Q: The target is a DUF3836 domain-containing protein from Bacteroidota.

Target sequence: MRVSIIIALLSIIYVQTASAQKVYSTDRQYQADVKVFVVDHEYQADLIVYKTDKDYRAKKSENKGIWFFTTKEYQADKKVFFVDHEYQADLKVYFTDKEYRAGWKKNDKKPLMY

Starting minibinder: QEDYNSAQYSVLEDIYEQQKEKKKEGKFSKNMKNTLKSWLKRYKKSKKLSKIVKKMLKLVEEKQ

Predicted structure:
Amino acid sequence: MRVSIIIALLSIIYVQTASAQKVYSTDRQYQADVKVFVVDHEYQADLIVYKTDKDYRAKKSENKGIWFFTTKEYQADKKVFFVDHEYQADLKVYFTDKEYRAGWKKNDKKPLMY
Amino acid sequence: QEDYNSAQYSVLEDIYEQQKEKKKEGKFSKNMKNTLKSWLKRYKKSKKLSKIVKKMLKLVEEKQ
Repeated sequence: MRVSIIIALLSIIYVQTASAQKVYSTDRQYQADVKVFVVDHEYQADLIVYKTDKDYRAKKSENKGIWFFTTKEYQADKKVFFVDHEYQADLKVYFTDKEYRAGWKKNDKKPLMY
Repeated sequence: QEDYNSAQYSVLEDIYEQQKEKKKEGKFSKNMKNTLKSWLKRYKKSKKLSKIVKKMLKLVEEKQ
């Protein structure tokens, strides 16, 4: 039996996890780097976001839709303000519980989170 | 589509914890009150999401 080939094939489909960006939710719009509207469906989003609760995932920041929310403003790479209306937003975000779904849908907006 | 988005709920929980920390540090701001009221209207169809937003509003309105 070719067990080694099966193990190698499983390794090929293993998705490498991206490092998280540190994000702070500000309560003041003028302090935000990005105004975010949370959409209810993936197809509406510019960016699909997976939230990690693990601070060690945020050591090397990568702009790939993995976020770690900080408790302090000074810890964050980006400060966001959650707006109530789509027309107010720079960025439309859908939150997913499936990390493999996270990523940019609108690559022209990717610089917003640099 | 979904009764509630559990990932979005988890994000609101993180924001709630952030608000609690600001209150404990004496740096609490009532600026979130209007935002929270707007969120409550927006998420009123979700028992789970509206519950966490009401919890956040209660924290903002408590005397300290």

All structures and binding effects here are computed, not measured.

What happens with Q8->N, S10->N and Q18->Y in the binder?

A: Predicted affinity falls sharply. In the starting binder, Q8 rests on target V38, S10 hydrogen-bonds to target K51, and Q18 lies against target Y24 and S25 while bonding to the T70 backbone. The variant has no reliable docking, so the starting binder remains the parent, the best design so far.

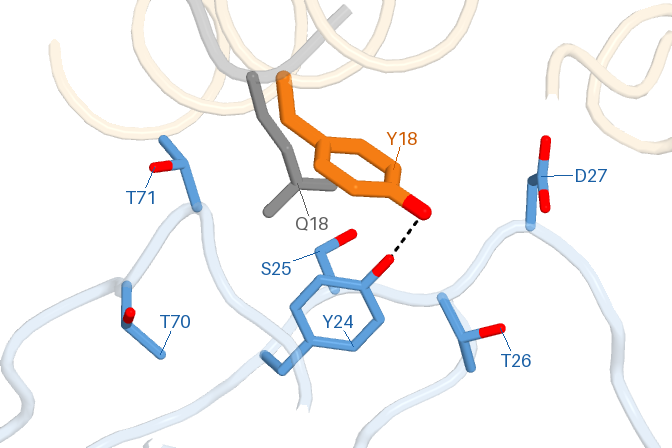
Q18->Y near target Y24, S25 and T70, with the old side chain gray, the new one orange and target residues blue. The close-ups each come from a single predicted structure, whose polar contacts are dashed; the description keeps to bonds found in a majority of the models.

Q: What about Q8->T, I15->Y and Y43->L?

A: Computed binding goes far down. T8 only grazes target V38, L43 makes no lasting contact, and Y15 keeps target S25 but loses F82. Tyrosine may fit poorly where isoleucine met that aromatic ring, though the substitutions are not separated.

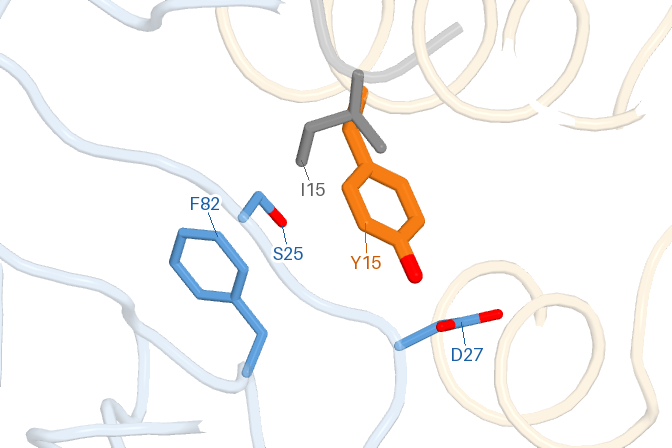
I15->Y beside target S25, D27 and F82.

Q: And T35->H, in the second helix?

A: Predicted affinity is about unchanged, and the parent stays. Threonine only brushes target F82 and D84, whereas histidine hydrogen-bonds to D84 and the F82 backbone and leans on V83. The added contacts bring no evident gain.

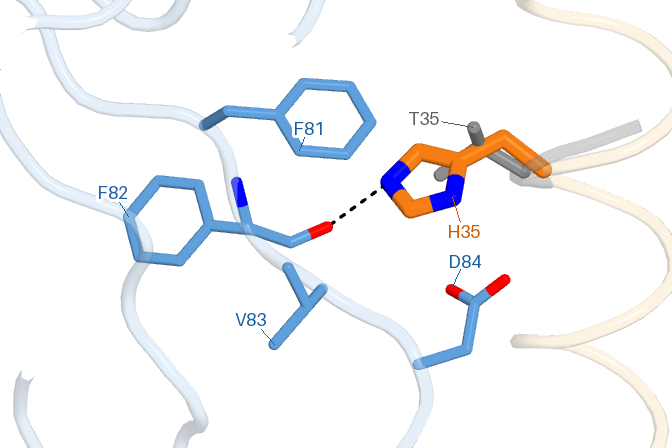
T35->H with target F82, V83 and D84.

Q: How do D3->S, A7->I and D14->T fare?

A: They are computed to be probably unfavorable. S3 gains a hydrogen bond to target D97, I7 covers the same target residues as alanine, and T14 replaces a salt bridge to target K51 with a hydrogen bond. Binder N5, V11 and I15 each lose a contact, perhaps because the first helix shifts.

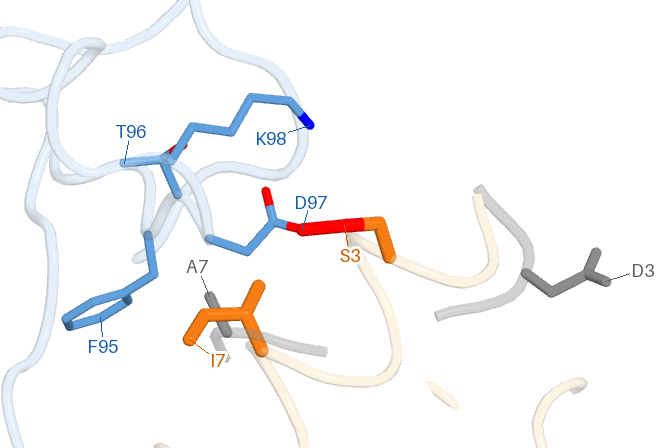
A7->I and D3->S near target F95, T96 and D97.

Q: What does K22->L do?

A: Predicted affinity rises, making this design the parent. Late in the first helix, lysine's salt bridge to target D27 gives way to leucine's faint contact with target Y24 and D27. The contacts do not explain the gain, although exposed salt bridges often contribute little.

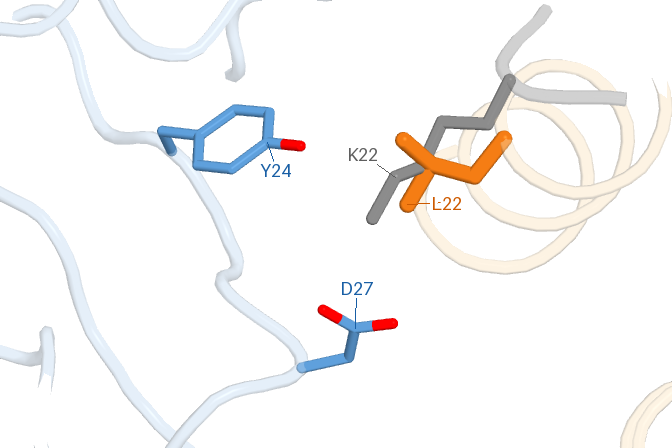
K22->L beside target Y24 and D27.

Q: On that parent, what about V11->N, S38->P and Y43->F?

A: The combination is computed to be strongly unfavorable, with no trustworthy placement. In the parent, V11 nestles against target K51, F69 and F95, S38 bonds to the target's D84 backbone, and Y43 bonds to target D40. Asparagine plausibly suits the greasy patch poorly, proline can disrupt a helix, and phenylalanine lacks tyrosine's hydroxyl.

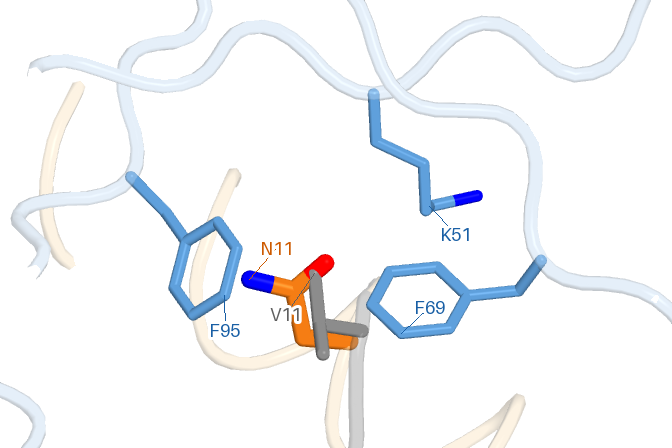
V11->N overlaid on the parent's pose, with target K51, F69 and F95.

Q: And E25->D?

A: Computed binding goes down. Both acids form a salt bridge with target K72, but binder N5, S29 and S38 lose hydrogen bonds. The shorter side chain may keep its bridge at the expense of the fit elsewhere.

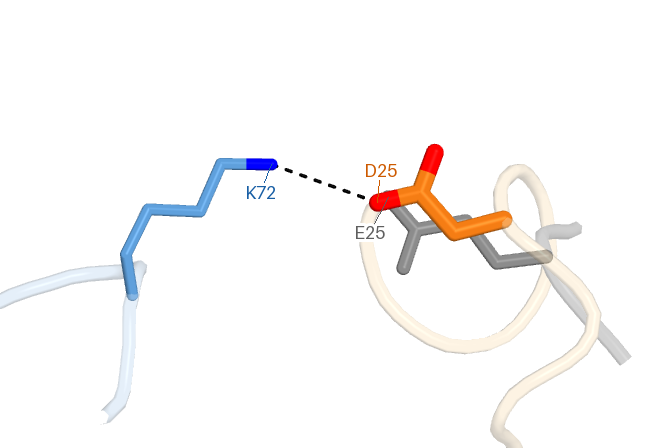
E25->D beside target K72.

Q: What comes of Q19->W, M32->L and R42->H?

A: Predicted affinity falls. W19 finds no stable partner, and L32 keeps methionine's contacts with target D27 and F81. H42 hydrogen-bonds to target D40 but gives up arginine's salt bridge there, along with its hold on target F37 and the V38 backbone. Lost reach and charge are possible causes.

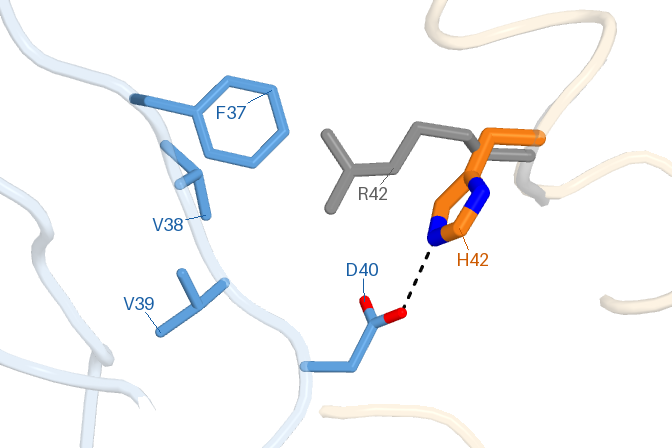
R42->H with target F37, V38 and D40.

Q: How about A7->I, Q18->I and N31->R?

A: Computed binding drops steeply, and the binder cannot be placed with confidence. In the parent, A7 sits against target F95, T96 and D97, while Q18 and N31 bond to the target backbone at T70 and D27, respectively. Isoleucine cannot reproduce glutamine's side-chain bond, but any of these substitutions could contribute.

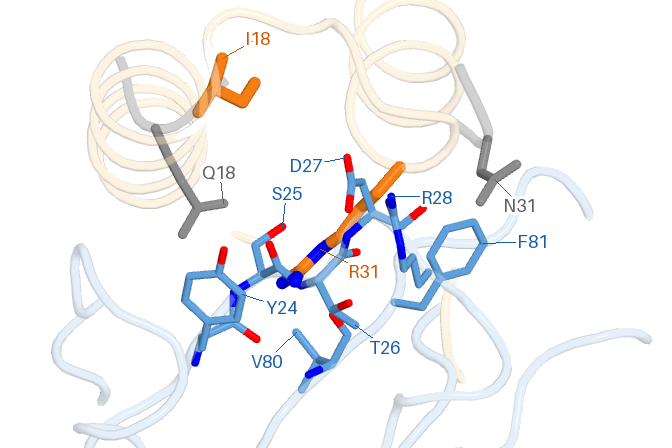
Q18->I and N31->R overlaid on the parent's pose, near target Y24, S25, D27 and F81.

Q: And N5->F, S10->E and Q18->G?

A: These are computed to be highly unfavorable, again without a dependable complex. Each replaces a hydrogen-bonding residue of the first helix, whose target partners are the F95 backbone, K51 and the T70 backbone, respectively. Glycine may also loosen the helix.

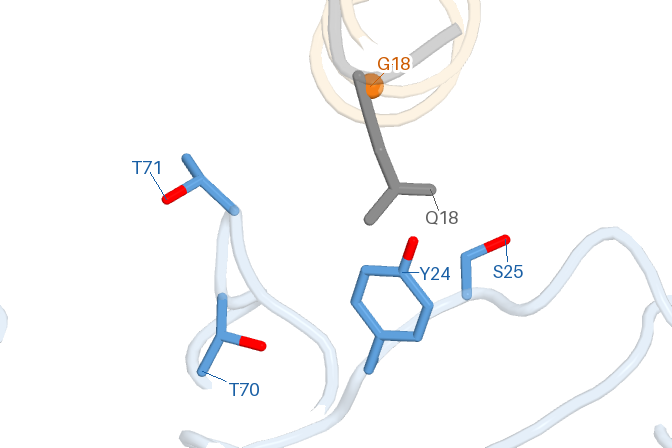
Q18->G overlaid on the parent's pose, with target Y24, S25 and T70.

Q: What does Q18->F do alone?

A: Predicted affinity falls a long way, and no convincing binding mode remains. Changing this position is thus enough to undo the modelled interface. Designs carrying tyrosine, isoleucine or glycine here fare similarly, suggesting that the site by target Y24, S25 and T70 needs glutamine's slim shape and polar tip.

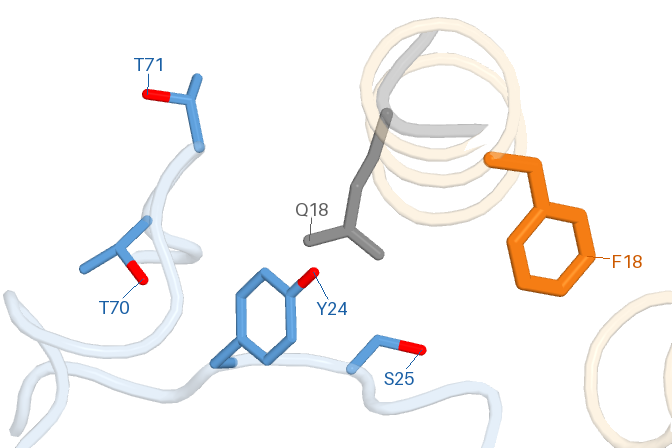
Q18->F overlaid on the parent's pose, with target Y24, S25 and T70.

Q: What about N31->D, in the binder's loop?

A: Computed binding goes up, and this design becomes the parent. Asparagine bonds to the target's D27 backbone; aspartate instead bonds to its Q29 backbone and settles against its R28 and F81. A negative charge may suit the neighborhood of R28, although no salt bridge appears.

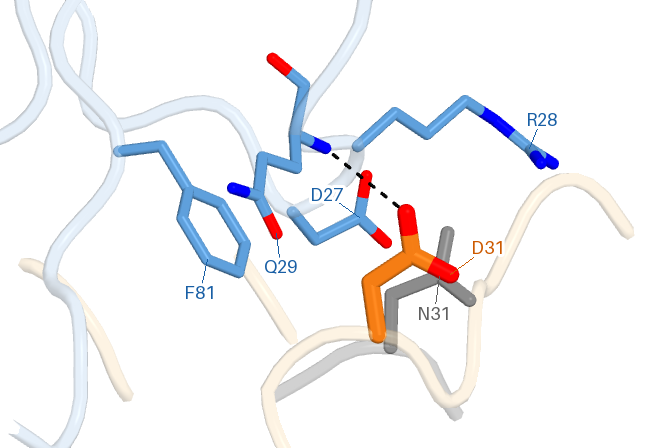
N31->D among target D27, R28, Q29 and F81.

Q: And N34->G?

A: Predicted affinity holds about level, so asparagine stays. Either residue only skims target D84 from the second helix, which suggests there is little to lose.

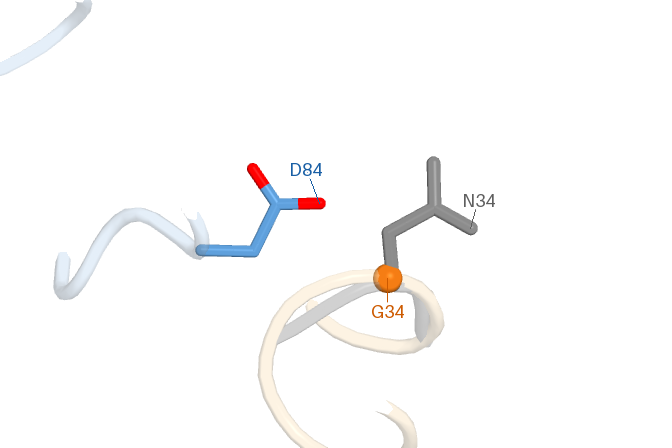
N34->G near target D84.

Q: How does D14->N fare?

A: It is computed to be roughly neutral and is not kept. Asparagine still lies against target K51 but lacks aspartate's salt bridge, so that charge pair seems dispensable.

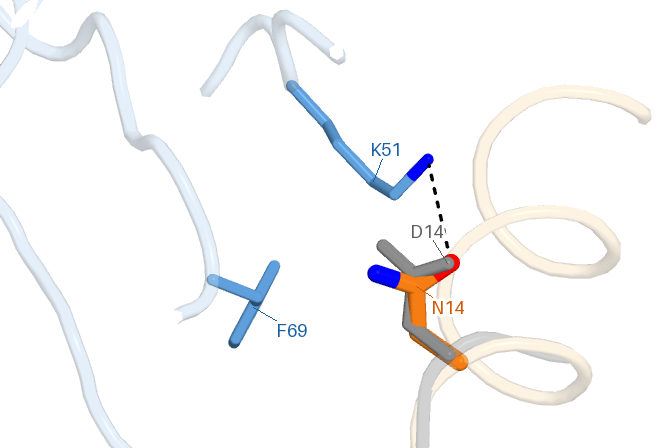
D14->N with target K51 and F69.

Q: What about N34->Q?

A: Computed binding hardly moves, and the parent stands. The longer amide makes the same glancing contact with target D84.

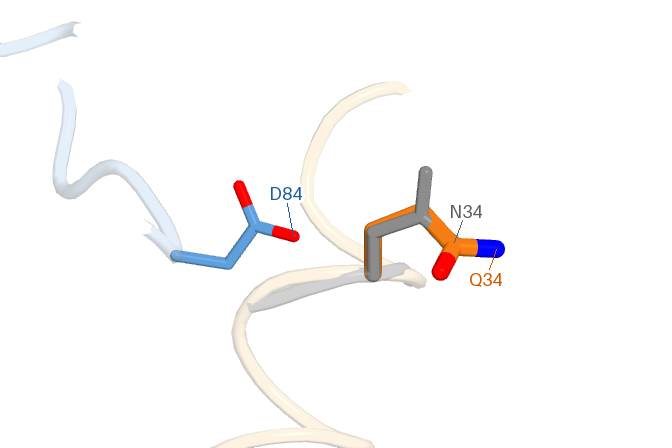
N34->Q near target D84.

Q: And S10->A, L22->I and R42->F?

A: Predicted affinity falls heavily, leaving the docking uncertain. Alanine lacks the hydroxyl that bonds to target K51, isoleucine reshapes the side chain next to target D27, and phenylalanine cannot supply arginine's bonds to target V38 and D40. The polar losses are plausible causes, but neither is isolated.

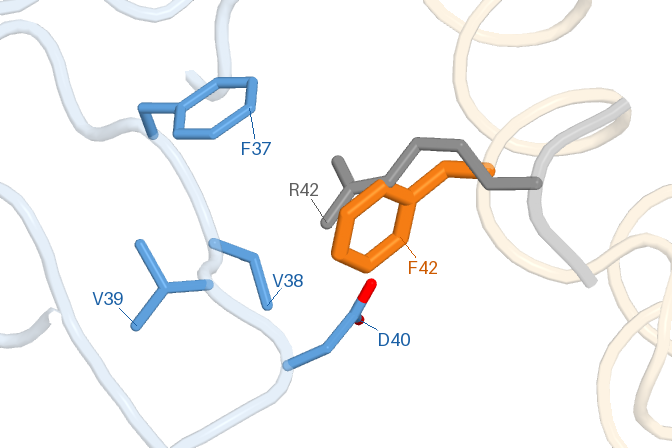
R42->F overlaid on the parent's pose, with target F37, V38 and D40.

Q: What does D14->Q do?

A: Computed binding stays about the same, so it is not carried forward. Glutamine trades the salt bridge for hydrogen bonds to target K51 and the F69 backbone, and touches both residues. As with asparagine, an amide appears to serve as well as the acid.

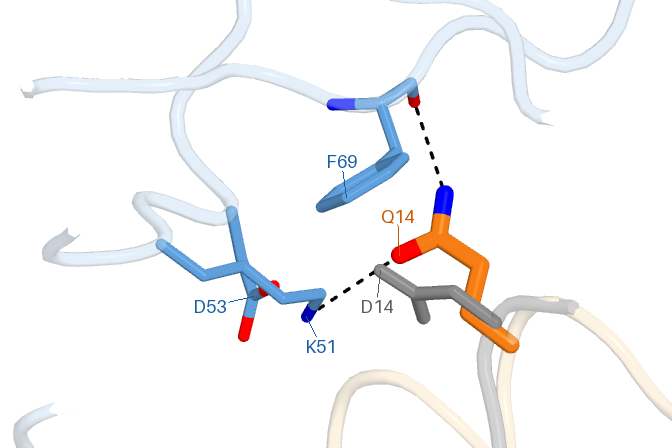
D14->Q with target K51, D53 and F69.

Q: How about D3->G, Y4->R and F28->L?

A: This design is computed to be favorable and becomes the parent. Where tyrosine has no lasting contact, R4 forms a salt bridge with target D40 and lies along target Y94. L28 sits more firmly on target D27, and G3 just brushes target D97. Binder Y43 loses its hold on D40, and binder N5 its bond to target F95. The new charge pair is an appealing explanation, but the gain belongs to the set.

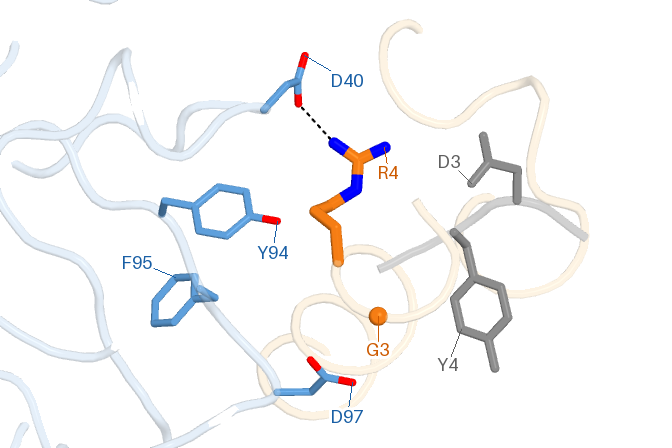
Y4->R and D3->G near target D40, Y94 and D97, with the old binder overlaid on the new pose.

Q: And S29->W, N34->A and W39->M?

A: Computed binding goes down markedly, with no credible bound arrangement. In the parent, S29 hydrogen-bonds to target D27 and touches R28, N34 meets target D84, and W39 rests on target F82. Given the earlier tolerance at position 34, crowding in the loop or loss of the aromatic contact seems more likely responsible.

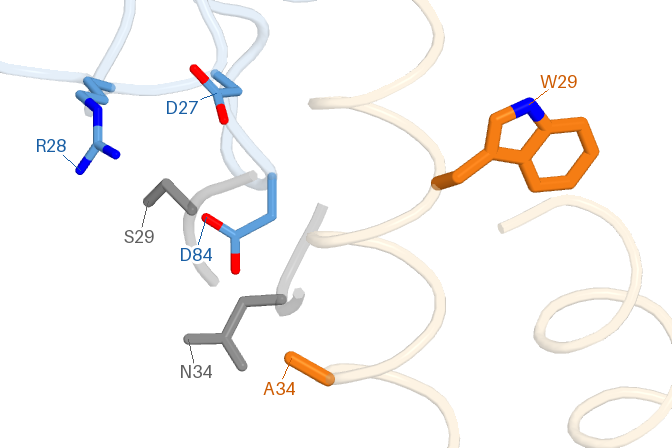
S29->W and N34->A overlaid on the parent's pose, near target D27, R28 and D84.

Q: Which design is best overall?

A: The one carrying D3->G, Y4->R, K22->L, F28->L and N31->D. Its predicted affinity is far above the starting binder's, and its interface is modelled with confidence.

Final sequence: QEGRNSAQYSVLEDIYEQQKELKKEGKLSKDMKNTLKSWLKRYKKSKKLSKIVKKMLKLVEEKQ

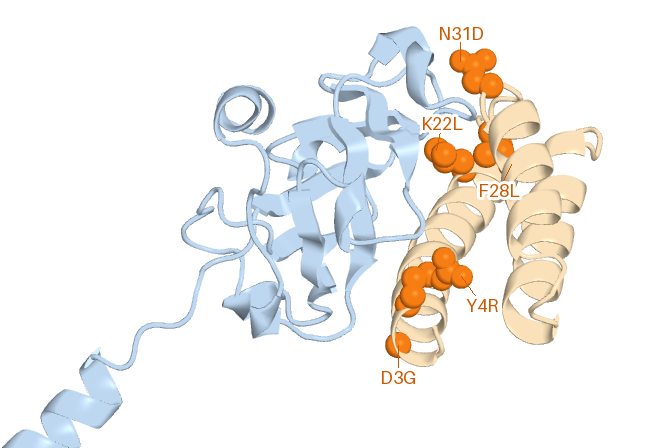
The final complex, with the target pale blue, the binder pale orange and side chains that differ from the start as orange spheres.

Q: What does this target want from a binder?

A: In the first helix, the predictions most clearly favor glutamine at 18, against target Y24 and S25. They also prefer leucine to lysine at 22, and glutamate to aspartate at 25, opposite target K72. In the loop, they favor aspartate at 31, beside target R28 and F81.

Evidence from combined substitutions is less certain. It supports hydrophobic V11 on target F69 and F95, I15 and W39 on target F82, and L28 by target D27. It also points to arginines at 4 and 42 around target D40, and small polar serines at 10 and 29.

Binder positions 14, 34 and 35 tolerate some change, though extra hydrogen bonds at 14 or 35 bring no predicted gain. The predictions argue against replacing Q18 or shortening E25 and, more tentatively, against a polar residue at 11, proline in the second helix or giving up R42.